The starting design is a helical minibinder of 88 residues, set against the addiction module toxin RelE.

Starting design: QPRMRKIEAYLKRGFSRRDIRRLKNALFDVLLYLLELVEKGEEPSIESAFEYLTKAFKRKFSSGVKEALRSQLKKIIKFVRSVKEEEQ

Target: MGKIEKQLRKIPEKYRERVFSAIGQLMARDFSALDRKQLKRFENIFRIRIGNYRIIYHDDGDKIILKAIRRRNEATYNDF

In silico complex, binder last:
């Protein structure tokens, strides 16, 4: 089982619709309703905040690649 | 969330709020299913995703709902492919 699948399976049911909706908006590059910020420590890495959860992704203007979906405060030193 | 609102509007005419919640949960399960397909080296498709969703939901969809669902499934597939590229 891949990393992203494992992380998605950990998401409590009450957050799943919000995460799913955010993924859809992200893949359509519709950022208007997303709490989106760049993680300045890394080149082209961004995060979307959904309650206590974060979607972390790489975006070079051409491709969006998911890096992690996890709770706030989980392992802040994982490389992307 | 305009797209989920559109789907909810179509469903309200014949579906309970429980059915709408069940559809939303089934869409998340489709996401997990497609991730498993890609991990096995299989190519995700709109057809296989919609087939899985229809079996899980066990109810017929109107043409408007089908069209909205296909749009959502295309986005899921795009996401699943991006995960495959990172994990491969």

The binder rests mainly on its second and fourth helices. From helix 2, Leu27, Phe28, Leu31 and Leu32 cover a patch around target Leu8 and Phe20, while from helix 4, Phe79 reaches target Leu8, Ile23, Met27 and Leu66. Salt bridges border this core, joining binder Lys24, Glu36, Glu85 and Glu86 to target Glu17, Arg9, Lys63 and Lys67, respectively. Every structure and binding outcome here comes from prediction, with nothing measured.

## Step 1: E86G

With E86G in helix 4, computed binding goes up. The glutamate lies against target Ile65 and pairs with Lys67, whereas glycine only grazes Ile65. However, binder Ser82 gains hydrogen bonds to the target backbone at Ile64 and Leu66, and binder Val83 reaches Leu66. Removing the side chain may let the helix settle against this strand. The variant becomes the parent sequence.

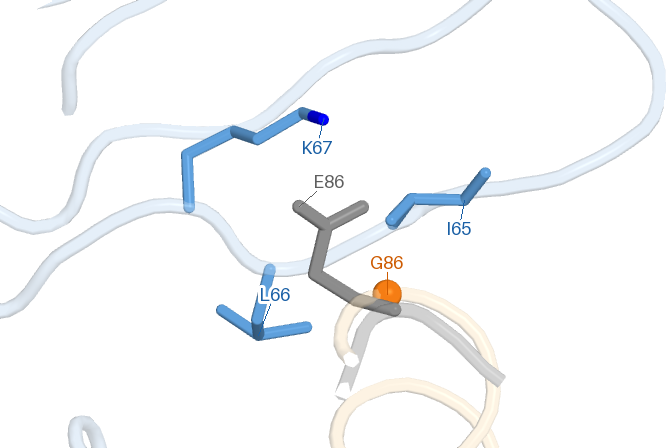
E86G beside target Ile65, Leu66 and Lys67, with the old side chain in gray, the new one in orange and target residues in blue. The close-ups each come from a single predicted structure, whose polar contacts are dashed; the text counts only contacts that most of the models share.

## Step 2: L27M

L27M in helix 2 ranks level with the parent sequence and is not kept. Methionine meets target Phe20 just as leucine does, suggesting that either nonpolar side chain serves.

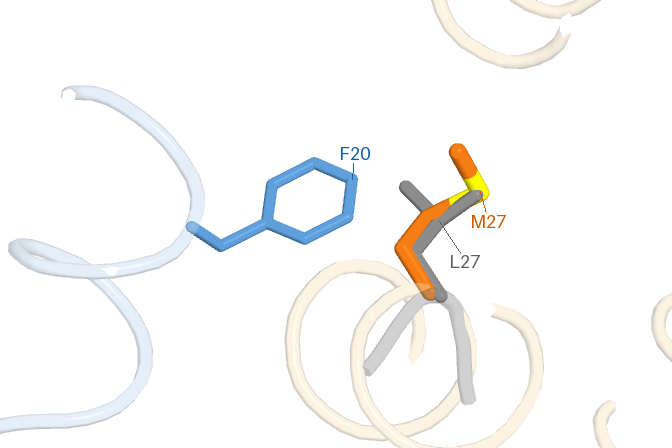
L27M next to target Phe20.

## Step 3: L32Y and E87N

Together, L32Y and E87N underperform in silico and are dropped. Tyrosine keeps the leucine's contacts with target Leu8 and Arg9, and binder position 87 remains marginal. Binder Phe28 loses target Leu8, so the larger ring may crowd its neighbor, though neither swap is tested alone.

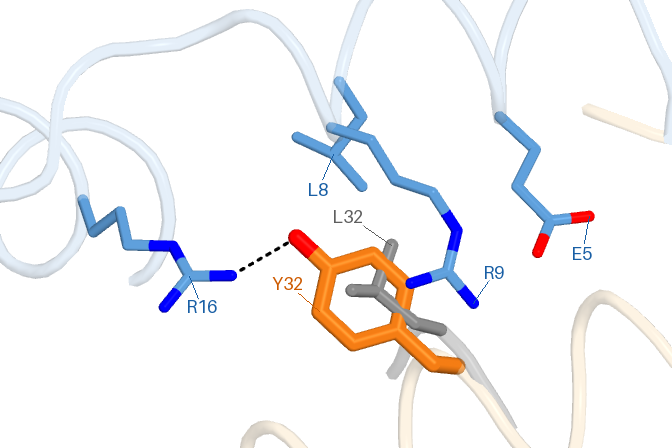
L32Y with target Glu5, Leu8, Arg9 and Arg16.

## Step 4: K24Q and E85S

K24Q with E85S leaves computed binding about unchanged, so the parent sequence stays. Glutamine still touches target Glu17 but lacks the lysine's salt bridge, and serine gives up the glutamate's bridge to target Lys63. Both ion pairs seem dispensable, perhaps because water competes for them.

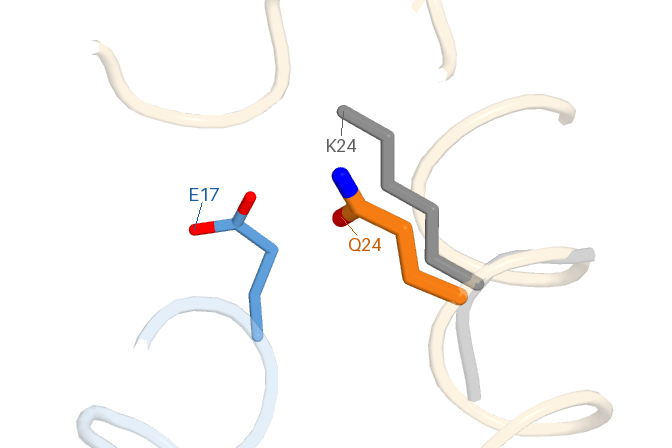
K24Q beside target Glu17.

## Step 5: F79E

The helix 4 swap F79E ranks worse and is discarded. Glutamate retains target Ile23 and Met27 but loses the ring's reach to Leu8 and Leu66, and binder Lys78 lets go of target Met27. A carboxylate is probably costly to bury in this hydrophobic hollow, and fills it less well.

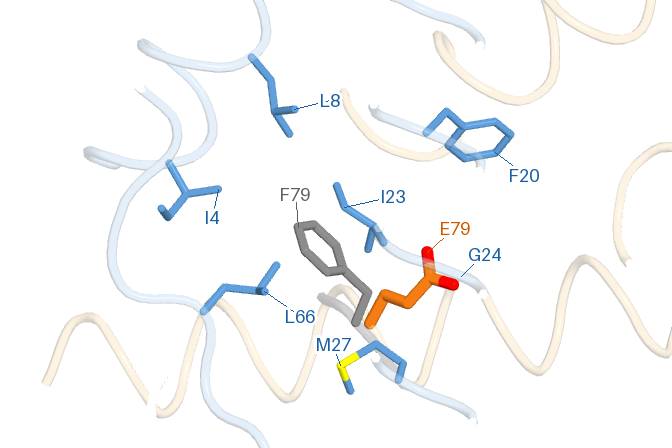
F79E among target residues including Leu8, Ile23, Met27 and Leu66.

## Step 6: K24Y and K75Y

K24Y and K75Y come out ahead in the prediction. Binder Tyr24 trades the salt bridge with target Glu17 for contact with both Glu17 and Phe20. Binder Tyr75 spreads over target Gly24, Met27 and Ala28, where lysine meets only Gly24, and binder Phe28 shifts from target Phe20 toward Ile11 and Val19. Broader nonpolar coverage is a likely reason, though this step cannot divide the credit. Both tyrosines enter the parent sequence.

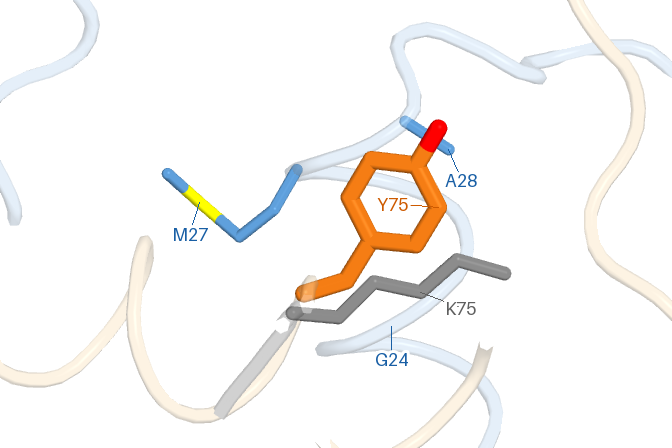
K75Y at target Gly24, Met27 and Ala28.

## Step 7: N25L

N25L in helix 2 makes no clear difference in silico and is left behind. Leucine stays against target Glu13 without the asparagine's hydrogen bond, which suggests that this bond contributes little.

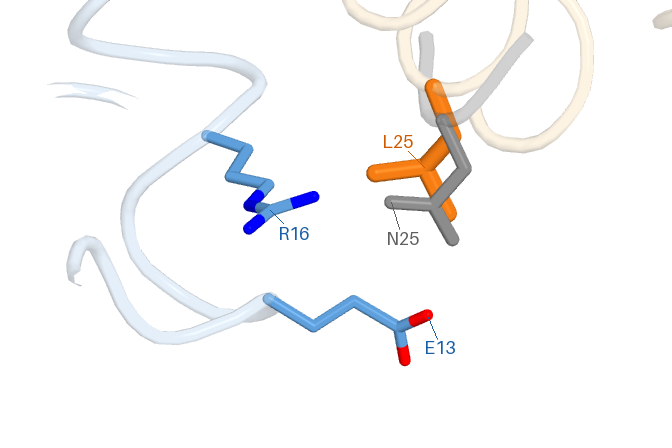
N25L near target Glu13 and Arg16.

## Step 8: F28W and E36M

Pairing F28W with E36M gives a tie in the ranking, and the parent sequence stands. Tryptophan keeps target Leu8, Ile11, Arg16 and Val19 and adds Phe20. Methionine drifts off the target, losing both the glutamate's bridge to Arg9 and its like-charge approach to Glu5. The larger ring appears to fit, although the swaps could offset each other.

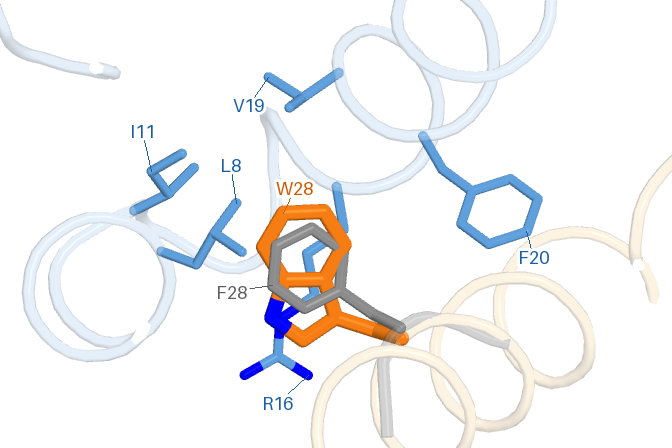
F28W with target Leu8, Ile11, Arg16, Val19 and Phe20.

## Step 9: Y33F and K55R

Y33F in helix 2 and K55R in helix 3 are computed to be favorable, and both are carried forward. Neither position touches the target steadily before or after, so direct contacts do not explain the gain. Elsewhere, binder Arg3 picks up target Ser21 and a salt bridge to Glu17, while binder Glu8 moves away from that same acid. An indirect shift of helix 1 may be responsible.

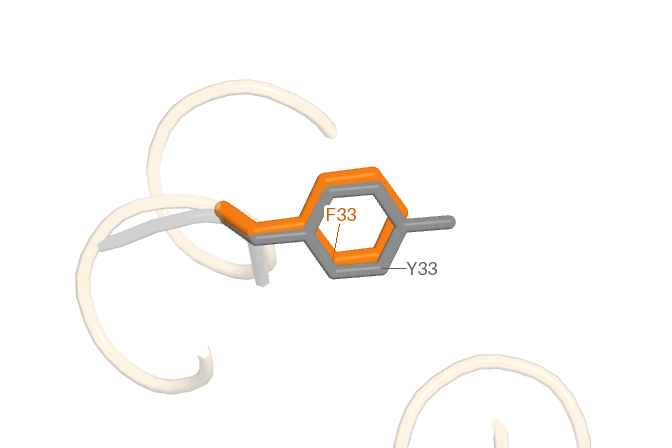
Y33F, with no target residue near enough to be drawn.

## Step 10: R3S

Computed binding goes down with R3S, which is not retained. Serine loses the arginine's hold on target Glu17 and Ser21, and binder Glu8 again sits near Glu17. The long, positive side chain seems useful despite its closeness to target Arg18.

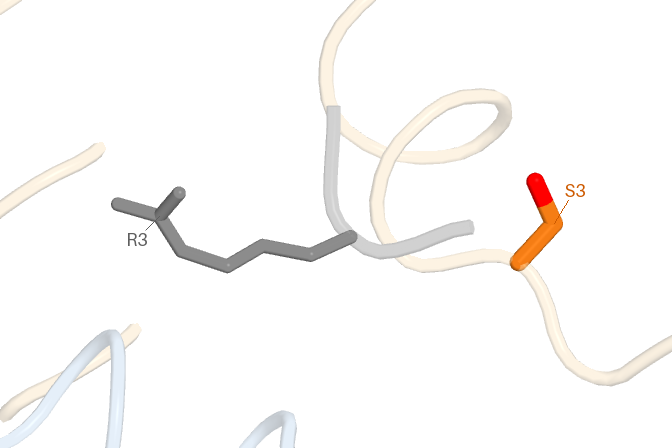
R3S, with the old binder laid onto the new pose and no target residue close enough to show.

## Step 11: R3E and K78N

R3E plus K78N comes out behind in the prediction and is set aside. Glutamate makes none of the arginine's contacts, as expected of an acid facing target Glu17. Asparagine only brushes target Met27, losing the lysine's hydrogen bond to that backbone. Either loss could contribute.

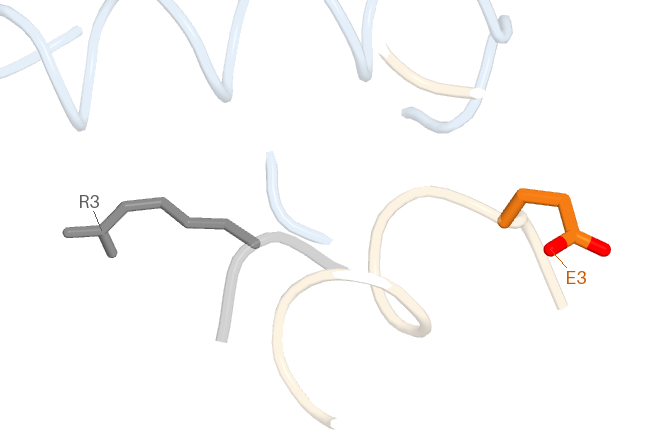
R3E, with the old binder superposed on the new pose and no target residue within drawing range.

## Step 12: L27Q and F28L

L27Q and F28L rank far worse, and neither is kept. Glutamine still meets target Phe20, but leucine holds only Arg16, giving up the ring's contacts with Leu8, Ile11 and Val19. An underfilled patch is a plausible cause, possibly compounded by the polar amide beside Phe20.

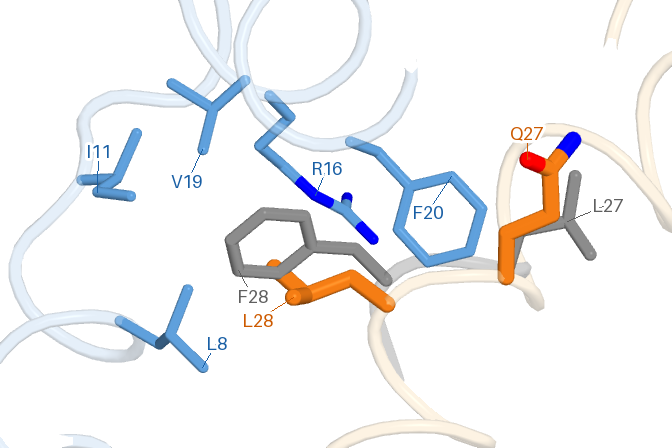
F28L and L27Q with target Leu8, Ile11, Arg16, Val19 and Phe20.

## Step 13: Q1S and L32E

With Q1S and L32E, computed binding falls sharply, so the parent sequence remains. Binder position 1 moves from skimming target Ala33 to touching Gln25. Glutamate keeps the leucine's contact with target Arg9 and adds a salt bridge, but the bridges from binder Arg3 and Asp29 to target Glu17 and Arg16 disappear. Charge may be unwelcome so near the hydrophobic core, although the swaps are not separated.

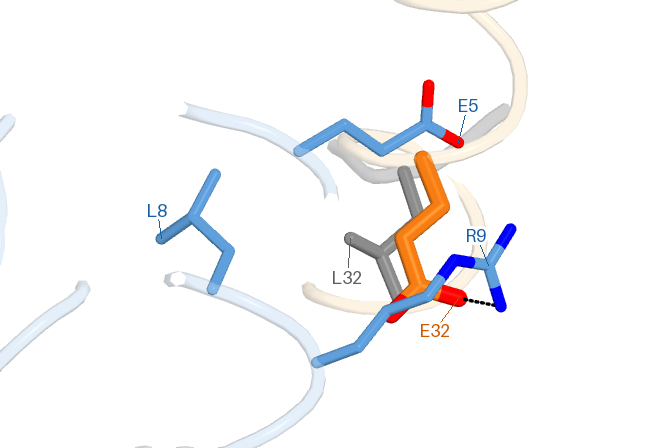
L32E beside target Glu5, Leu8 and Arg9.

## Step 14: F28D and E36D

F28D with E36D underperforms by a wide margin in silico and is dropped. The variant cannot be placed reliably on the target, so its contacts are unknown. Replacing the ring that covers target Leu8, Ile11 and Val19 with a short acid seems likelier to matter than shortening the partner of target Arg9.

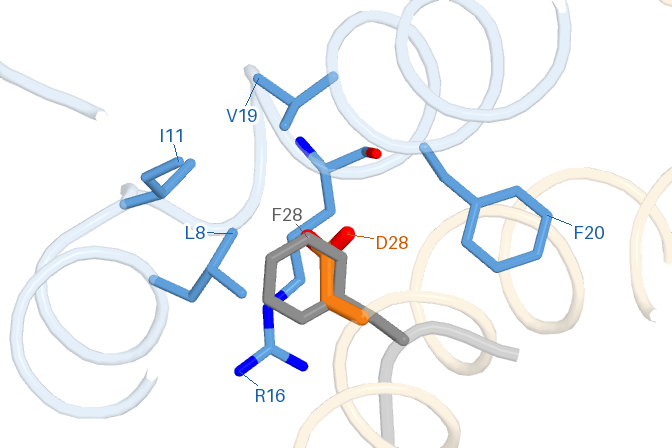
F28D laid onto the earlier design's pose, with target Leu8, Ile11, Arg16, Val19 and Phe20.

## Step 15: F28Q and Y75F

The combination of F28Q and Y75F comes out far behind in the prediction and is discarded. Glutamine abandons all of the ring's partners and touches only target Phe20. Binder Phe75 keeps target Met27 and Ala28 but loses Gly24, and binder Arg3 disengages. The loss at binder position 28 looks the more serious, though it is not isolated.

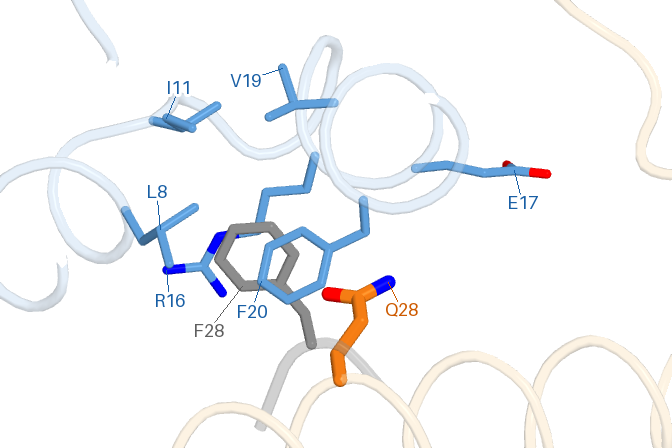
F28Q amid target residues including Leu8, Ile11, Val19 and Phe20.

## Step 16: Q1F and F79L

Q1F and F79L are computed to be strongly unfavorable and are not adopted. Binder position 1 stays peripheral, now grazing target Ser21 and Gln25. Leucine retains target Ile23, Met27 and Leu66 but falls short of Leu8 and Ile69, suggesting that size matters as well as hydrophobicity. Binder Arg3 also loses its contacts, so a disturbance from neighboring Phe1 may share the blame.

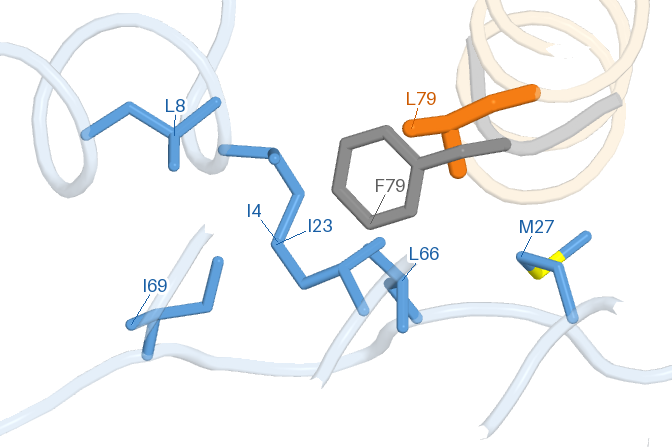
F79L with target Ile4, Leu8, Ile23, Met27, Leu66 and Ile69.

## Step 17: L31R and E85Q

L31R alongside E85Q ranks much worse, leaving the parent sequence in place. Arginine turns from the leucine's partner, target Leu8, toward Phe20, which binder Tyr24 and Leu27 both lose. Glutamine drops the bridge to target Lys63. Since that bridge seems dispensable in step 4, the charge in the core is the likelier cause.

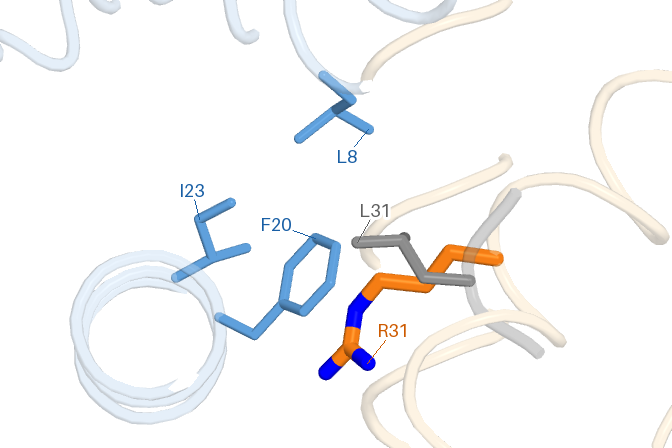
L31R near target Leu8, Phe20 and Ile23.

## Step 18: Y75K

Y75K underperforms in silico, so tyrosine stays. Lysine touches target Gly24 and Ala28 but misses Met27, and binder Arg3 loses target Glu17 and Ser21. This lone reversal supports a contribution from Tyr75 in step 6, probably because a flat ring suits the shallow surface over target Gly24.

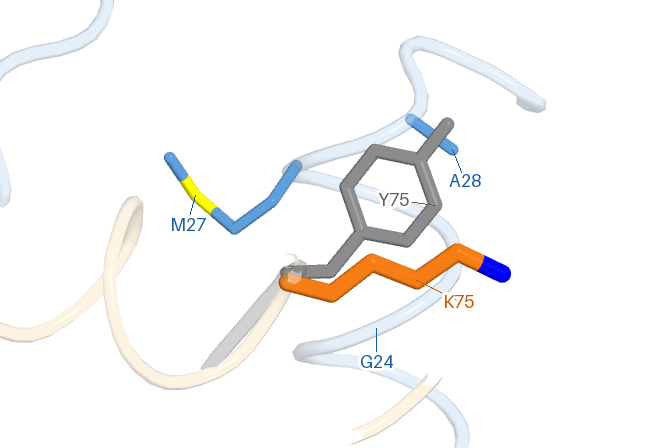
Y75K against target Gly24, Met27 and Ala28.

## The final design

The best design is the one from step 9, carrying K24Y, Y33F, K55R, K75Y and E86G. It ranks far better than the start, and its interface is predicted with confidence.

Final design: QPRMRKIEAYLKRGFSRRDIRRLYNALFDVLLFLLELVEKGEEPSIESAFEYLTRAFKRKFSSGVKEALRSQLKYIIKFVRSVKEGEQ

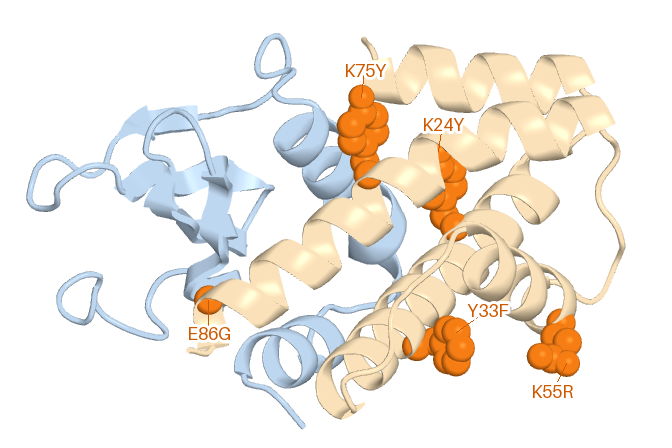
The whole final complex, with the target in pale blue, the binder in pale orange and side chains that differ from the start as orange spheres.

## What this target wants

The predictions favor a hydrophobic core anchored by large aromatics. Binder position 28 suits phenylalanine, or apparently tryptophan, over target Leu8, Ile11 and Val19, and position 79 suits phenylalanine among target Leu8, Ile23, Met27, Leu66 and Ile69. Between them, the best design has leucines at binder positions 27, 31 and 32, with methionine tolerated at 27.

At the rim, the predictions favor binder Tyr75 across target Gly24, Met27 and Ala28, Arg3 facing target Glu17, and glycine at 86 beside the target strand. Binder Tyr24, Phe33 and Arg55 come with gains but are never tested alone.

Variants with smaller or polar residues at binder positions 28 and 79, or charges at 31 and 32, all rank worse, though most carry a second swap. These are the changes to avoid, and a new salt bridge is not expected to make up for a disturbed core.